# Mutational analysis of a nanobody designed against bacteriohemerythrin

The target was bacteriohemerythrin from Aneurinibacillus: MSEEITKVEFTDDLYTGIEFVDDQHRQLIDRINMLLDAIQQNDEEFIEDTVGYVLQYTLFHFKSEENVMMRSLYEEFEMHRDQHSIFIKKMFALKMEIEESGITQALVQTLKKELLEWLIMHIQVQDKKLASIEMEAHL

The starting binder was a nanobody, numbered sequentially along its chain: EVQLVESGGGLVQAGGSLRLFCAASGFTLEDQIIAWLRQAPGKRREWVALIADNGDTLYADSVKDRFTISRDNAKNTVSLQMNSLKPEDTAIYFCARLSDGGNLLWGQGTQVTVSS

In silico complex, binder last:
């Protein structure tokens, strides 16, 4: 993913087959596209706000996934959770940089490469593996 | 109204230990993302340790195996146990919370000075 990302679409390769997880992936992609739109507009306040929306929904989504993995005794739970924790550290570092330096061109490139590309790859690779989990019908 | 207050800093000889405390008022620390950071004279603030909302802990390479972050929900505190202290650990130490909306809440900081 070395090319500039301008829009992310929900494609079949993102589909897990777990309805509420797939719904959350769509919501997350919507927020990612809001952030990409804010970056394209070069609107610093809008960028900062949409980073907040992406963070807020990502943390909620991670909790939902961890709950599914725990209830199903998913074999790769610890590895998957470790990746969520690494992302949380990245978000902390990002927010600290915004407070200290504001929205700079270096930060925008960090948002695209270290945050957005990471989230998309995580959904495509790690979350896709959740499709192997059998869920109780009324969950 | 919501605030974080650090305590436990002081002067210590190299090789010694200190325990820092981060106390929250106006909110509970349970399931919150809390980090310890430090700022040495003339340097930018740097990340030291983090306890995630899921309970996982992460550490900077420079403090790994010497520092331990932990949360005490009954006391509504997060602590940083610092062992085998080095002069390079001299800094003002801050705790911070990262909210769901992406805002950081900072404490005032506590000074740690490690003498050789």
């Amino acid at each position: 993913m070395s090319e500039e990302i301008t829009k992310v679409e929900f494609t079949d390769d993102l589909y897990t087959g777990i309805e509420f997880v797939d719904d959350q992936h769509r919501q997350l992609i919507d927020r990612i596209n809001m952030l990409l739109d804010a970056i394209q507009q070069n609107d610093e306040e809008f960028i900062e706000d949409t980073v907040g929306y992406v963070l807020q929904y990502t943390l909620f989504h991670f909790k939902s996934e961890e709950n599914v993995m725990m209830r199903s005794l998913y074999e790769e739970f610890e590895m998957h959770r470790d990746q969520h924790s690494i992302f949380i550290k990245k978000m902390f570092a990002l927010k600290m940089e915004i407070e200290e330096s504001g929205i700079t061109q270096a930060l925008v490139q960090t948002l695209k490469k270290e945050l957005l590309e990471w989230l998309i790859m995580h959904i495509q690779v790690q979350d896709k593996k959740l499709a192997s989990i059998e869920m109780e019908a009324h969950l | 109204e919501v605030q974080l207050v650090e305590s436990g800093g002081g002067l210590v000889q190299a090789g010694g230990s200190l325990r820092l405390f981060c106390a929250a008022s106006g909110f509970t620390l349970e399931d919150q993302i809390i980090a310890w950071l430090r700022q040495a004279p003339g340097k930018r603030r740097e990340w030291v340790a983090l306890i995630a909302d899921n309970g996982d802990t992460l550490y900077a390479d420079s403090v790994k195996d010497r520092f331990t972050i932990s949360r005490d929900n009954a006391k509504n505190t997060v602590s940083l146990q610092m062992n085998s202290l080095k002069p390079e650990d001299t800094a003002i130490y801050f705790c911070a919370r990262l909210s769901d909306g992406g805002n950081l809440l900072w404490g005032q900081g506590t000074q740690v000075t490690v003498s050789s």

All structures and binding effects described here were predicted by computation, and none was measured experimentally.

## The CDR2 and CDR3 loops

The first variant combined Asn54His in CDR2 with Gly101Ser in CDR3. Asn54 hydrogen-bonded to target Glu66 and Ser85 and lay against Arg81, while Gly101 grazed target Gly52. With these mutations introduced, predicted affinity rose. His54 rested against target Glu66 and Arg81 and hydrogen-bonded to Arg81 and Ser85, whereas Ser101 remained peripheral. The imidazole may have helped by offering more surface while staying polar. This variant became the template, the design from which subsequent variants were made.

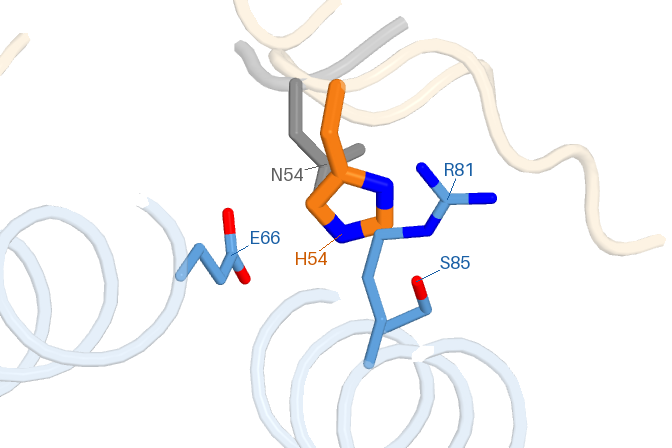
Asn54His beside target Glu66, Arg81 and Ser85, with the old side chain in gray, the new one in orange and target residues in blue. Throughout, dashed lines are the polar contacts of just the one model drawn; only those that persist from model to model count as bonds in the text.

Asp56Gly and Asp100Gln removed two carboxylates. Asp56 formed a salt bridge with target Arg81 and a hydrogen bond with Ser85, close to the like-charged Asp82; Asp100 paired with target Lys63. Versus the template, this variant was predicted to be a much weaker binder. It could not be placed reliably on the target, so the loss of both salt bridges was only a plausible explanation.

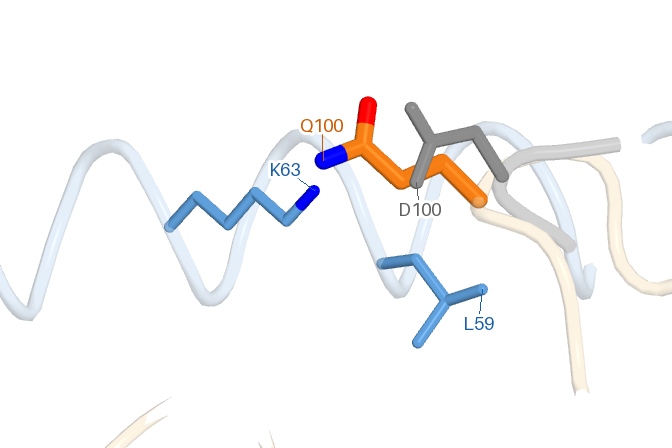
Asp100Gln near target Leu59 and Lys63, with the variant superimposed on the template's pose.

Asp100Gln was next paired with Ser101Lys, at a serine that brushed target Gly52 and Gln56. Modelled binding went down. The binder shifted, both new side chains made only marginal contact, and binder Ile33 and Leu50 left target Ile88. Replacing the acidic partner of target Lys63 while adding a positive charge may have disfavored the earlier arrangement.

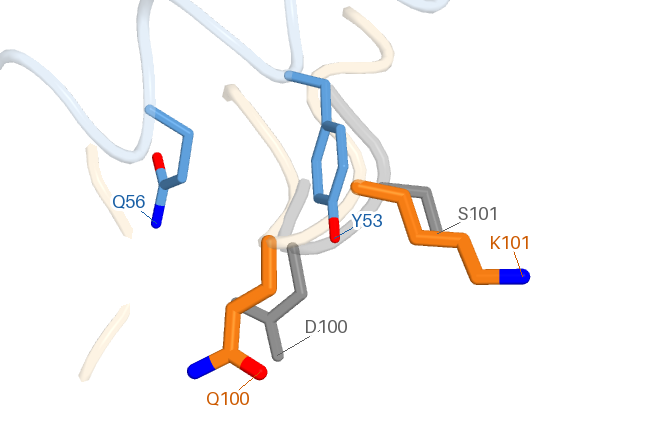
Asp100Gln and Ser101Lys near target Tyr53 and Gln56, with the template superimposed on the new pose.

Ile34Val altered a CDR1 residue that scarcely reached target Phe92, and His54Gly removed the ring lying against target Glu66 and Arg81. Together they were expected to lower affinity sharply. No dependable complex emerged, but the missing histidine contacts seemed a likelier cause than the conservative change at position 34.

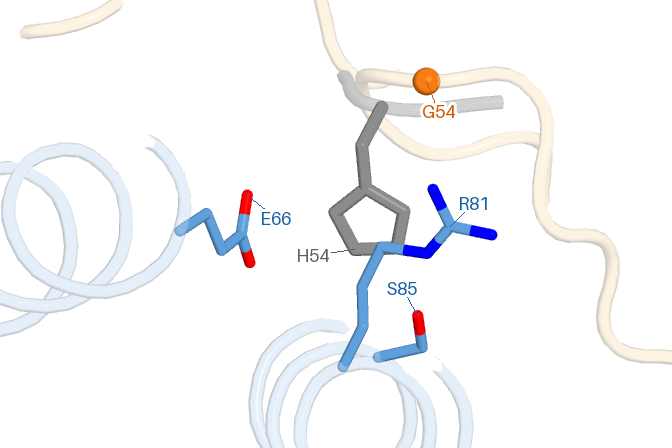
His54Gly beside target Glu66, Arg81 and Ser85, with the variant superimposed on the template's pose.

## Along the target helix bearing Ser85 and Phe92

Ala35Ile and Leu104Trp enlarged two residues that met target Phe92; Leu104 also contacted target Lys95 and Glu99. With both introduced, predicted affinity fell steeply. The binding mode was unresolved, although crowding around the phenylalanine was a reasonable inference.

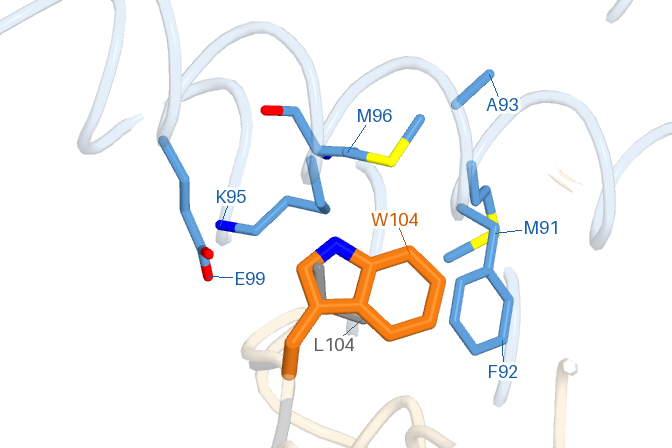
Leu104Trp near target Phe92, Lys95, Met96 and Glu99, with the variant superimposed on the template's pose.

Ala52Pro and Leu58Ile both lay in CDR2, where Ala52 skimmed target Ser85 and Ile88 and Leu58 rested on target Ser85 and Lys89. Against the template, this variant was computed to be far weaker. Pro52 made no consistent contact, Ile58 met target Ile88 and Lys89, and His54 lost its hydrogen bonds to target Arg81 and Ser85. Proline's restricted backbone may have distorted the loop.

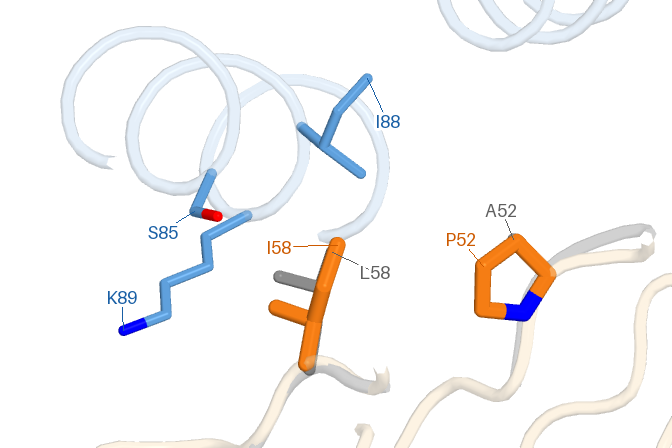
Leu58Ile and Ala52Pro near target Ser85, Ile88 and Lys89, with the template superimposed on the new pose.

Leu58Val shortened the same leucine, while Asp53Asn neutralized a carboxylate close to target Glu66. Predicted binding went up. Val58 retained contact with target Ser85, Asn53 settled against target Lys63, and His54 rearranged to hydrogen-bond with target Glu66 and touch Met70. Relief of charge repulsion was a likely contributor, though the two mutations were not separated. Both entered the template.

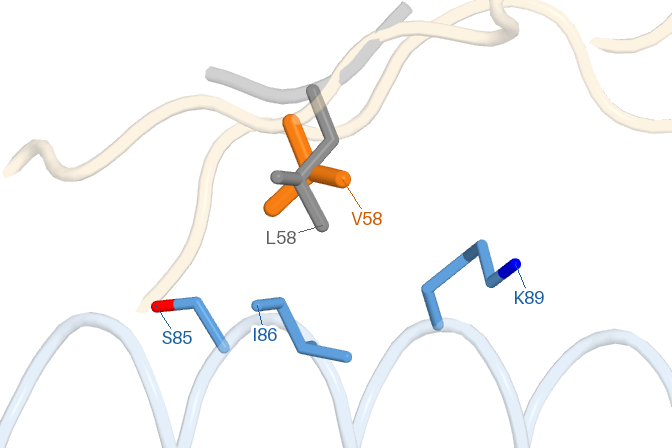
Leu58Val beside target Ser85, Ile86 and Lys89.

His54Trp was then combined with Gly102Val. His54 now hydrogen-bonded to target Glu66 and Asn67, with a backbone hydrogen bond to Arg81, and Gly102 lightly touched target Leu59 and Lys95. These mutations were expected to lower affinity greatly. With no trustworthy placement of the binder, excess bulk at either site remained a conjecture.

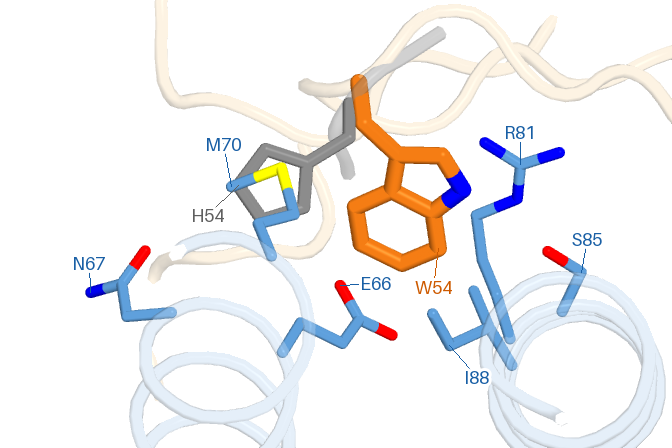
His54Trp among target Glu66, Asn67, Met70 and Arg81.

Ile33Leu reshaped a CDR1 side chain lying on target Ile88 and Phe92, and Asp56Ile replaced the polar partner of target Arg81 and Ser85. With this pair introduced, computed affinity rose. In a shifted pose, Leu33 contacted target Leu59 and Phe92, Ile56 lay across target Arg81, Ser85 and Ile88, and framework Trp47 gained target Phe92 and Ala93. Nonpolar packing, perhaps with less repulsion from target Asp82, apparently outweighed the lost salt bridge. This variant became the template.

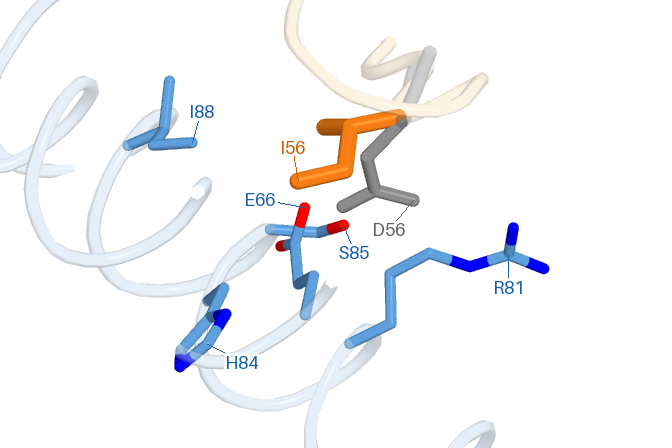
Asp56Ile near target Arg81, His84, Ser85 and Ile88, with the preceding template superimposed on the new pose.

## The margins of the interface

Gly102Asp and Asn103Ser changed neighboring CDR3 residues. Gly102 by now made a backbone hydrogen bond to target Lys95, which Asn103 only grazed. Modelled binding went down substantially, and no credible complex was obtained. Although an acid might seem suited to a nearby lysine, the loop may have depended on glycine's small size or backbone freedom.

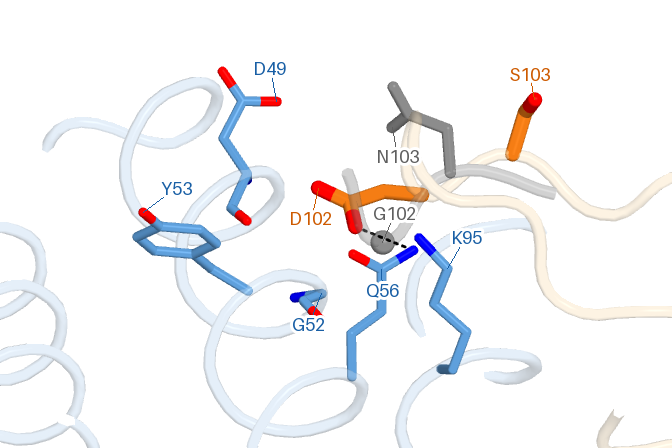
Gly102Asp and Asn103Ser with target Asp49, Tyr53, Gln56 and Lys95.

Ile34Val and Thr57Ile affected CDR1 and CDR2 residues that had no persistent target contact in this template. The variant was predicted to be about an equally good binder and was not carried forward. Val34 stayed clear of the target, Ile57 just reached target Ser85, and Ile56 lost contact with target Arg81. Both mutated positions probably contributed little, which also pointed to His54Gly as the cause of the earlier decline with Ile34Val.

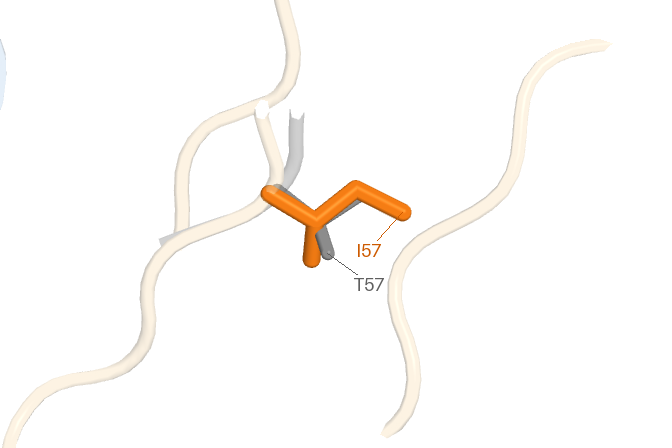
Thr57Ile, with no target residue near enough to be drawn.

## The polar patch at target Glu66 and the adjoining hydrophobic face

Leu50Met changed a CDR2 residue resting on target Ile88 and Phe92, while His54Tyr replaced the ring engaging target Lys63, Glu66, Asn67, Met70 and Arg81. The pair was expected to lower affinity. Met50 kept both of the leucine's partners. Tyr54 still hydrogen-bonded to target Asn67 but no longer to Glu66 or Arg81, suggesting that the longer phenol fitted this polar patch less well.

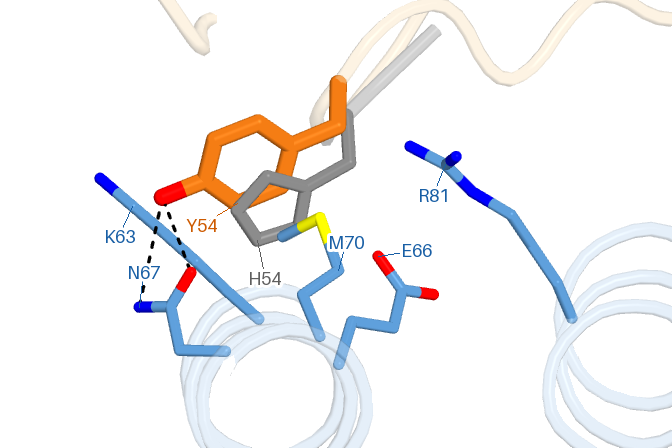
His54Tyr among target Lys63, Glu66, Asn67, Met70 and Arg81.

His54Ala truncated that same histidine, and Leu33Ile reverted the residue contacting target Leu59 and Phe92. With these introduced, predicted affinity fell markedly. Ala54 reached only target Lys63, while Ile33 met target Gln56 and Leu59 but not Phe92. Weakening the polar and hydrophobic contacts together probably explained the decline.

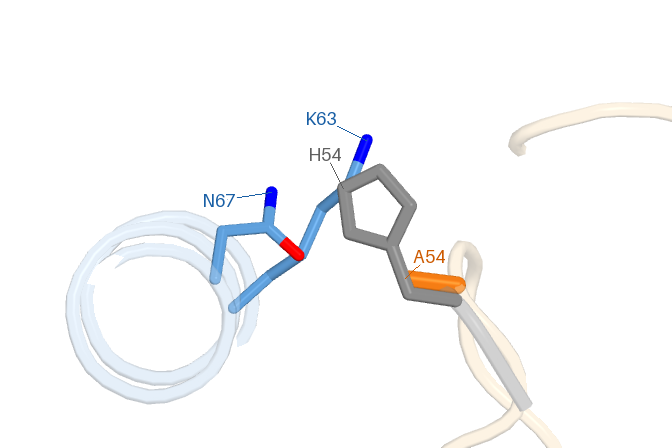
His54Ala near target Lys63 and Asn67, with the template superimposed on the new pose.

Ala35Ile, at the CDR1 alanine facing target Phe92, was tested again with Ser99Tyr, at a CDR3 serine that brushed target Gln56. Relative to the template, the variant was modelled as a much weaker binder. Its placement was too uncertain to assign contacts, but a second large loss involving Ile35 suggested that there was little room beside the target's phenylalanine.

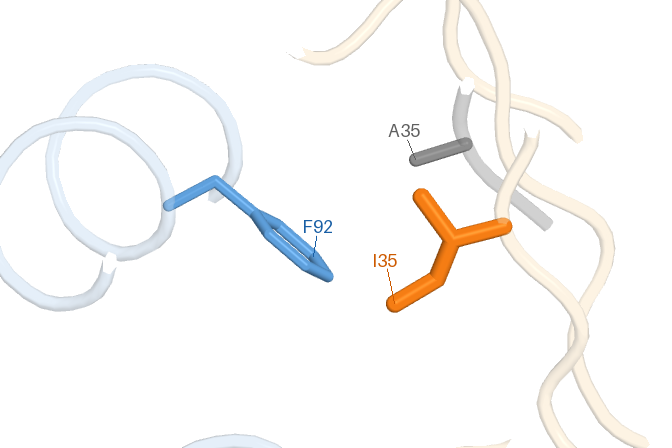
Ala35Ile beside target Phe92.

Leu50Tyr replaced the leucine on target Ile88 and Phe92, and Ser99Gly removed the side chain near target Gln56. Computed binding went down sharply. Tyr50 hydrogen-bonded to target Ser85 and kept Ile88 but left Phe92, while Gly99 had no stable partner. The new hydrogen bond apparently did not compensate for disturbed hydrophobic packing, and a looser CDR3 may have added to the cost.

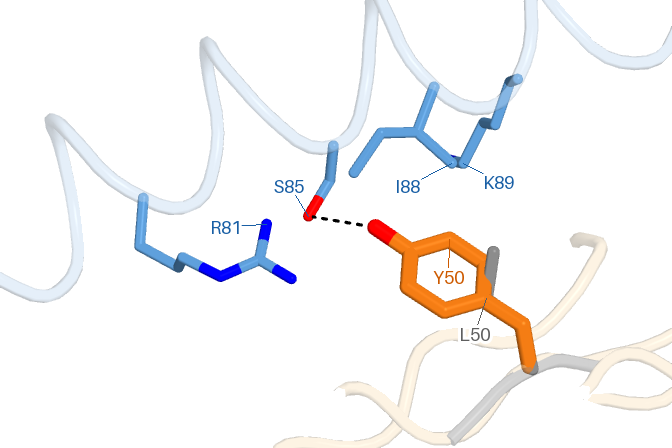
Leu50Tyr near target Arg81, Ser85, Ile88 and Lys89, with the template superimposed on the new pose.

Asn53Tyr was paired with Gly102Glu. Asn53 hydrogen-bonded to the backbone of target Leu59 and leaned on Lys63, while Gly102 made its backbone hydrogen bond to target Lys95. These mutations were expected to lower affinity severely. Tyr53 spread over target Leu59, Phe62, Lys63 and Ile88, but Glu102 made no lasting contact. Both hydrogen bonds disappeared, and their loss may have outweighed the added aromatic surface.

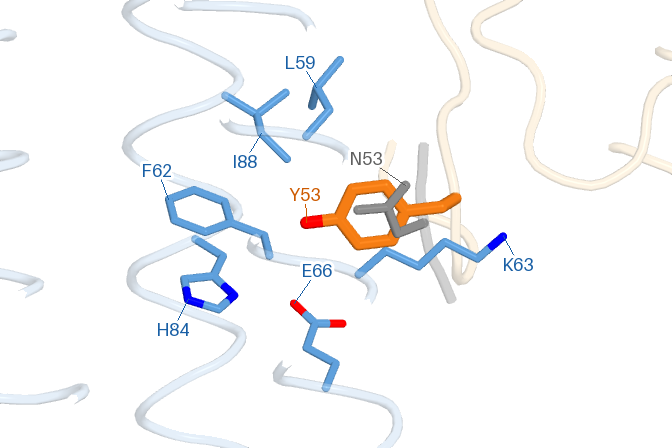
Asn53Tyr among target Leu59, Phe62, Lys63 and Ile88.

## The interface as a whole

The best design carried Ile33Leu, Asp53Asn, Asn54His, Asp56Ile, Leu58Val and Gly101Ser: EVQLVESGGGLVQAGGSLRLFCAASGFTLEDQLIAWLRQAPGKRREWVALIANHGITVYADSVKDRFTISRDNAKNTVSLQMNSLKPEDTAIYFCARLSDSGNLLWGQGTQVTVSS

It was predicted to bind far better than the starting nanobody, although its interface was modelled with only moderate confidence.

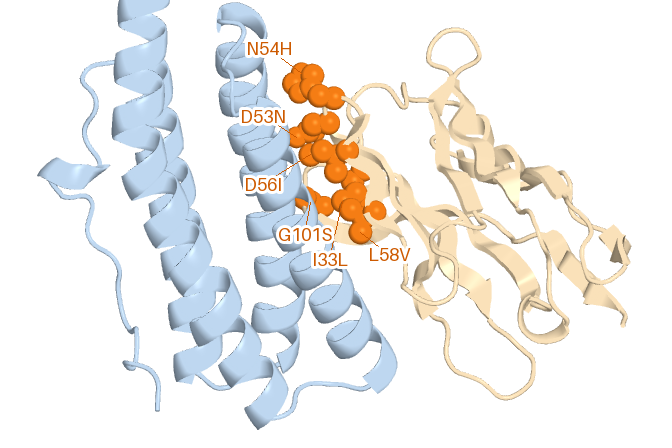
The final complex, with the target in pale blue, the binder in pale orange and side chains that differ from the start as orange spheres.

Because mutations came in pairs, preferences at single positions remained inferences. The predictions favored a close-fitting hydrophobic surface over target Leu59, Ile88, Phe92 and Met96, supplied by binder leucines 33, 37, 50 and 104, the small Ala35, and framework Trp47 and Trp106. In CDR2 they favored histidine at 54 to hydrogen-bond with target Glu66 and Asn67, a neutral amide at 53, and isoleucine at 56 and valine at 58 against target Ser85. Around this center, binder Asp31 and Asp61 paired with target Lys63 and Lys89, respectively, and Gly102 provided a backbone hydrogen bond to target Lys95.

The predictions disfavored variants that added bulk at binder positions 35, 50 or 104, placed proline at 52 or tyrosine at 53, removed the acid at 100, or gave position 102 a side chain. They also argued against exchanging His54 for either a very small residue or a larger aromatic one.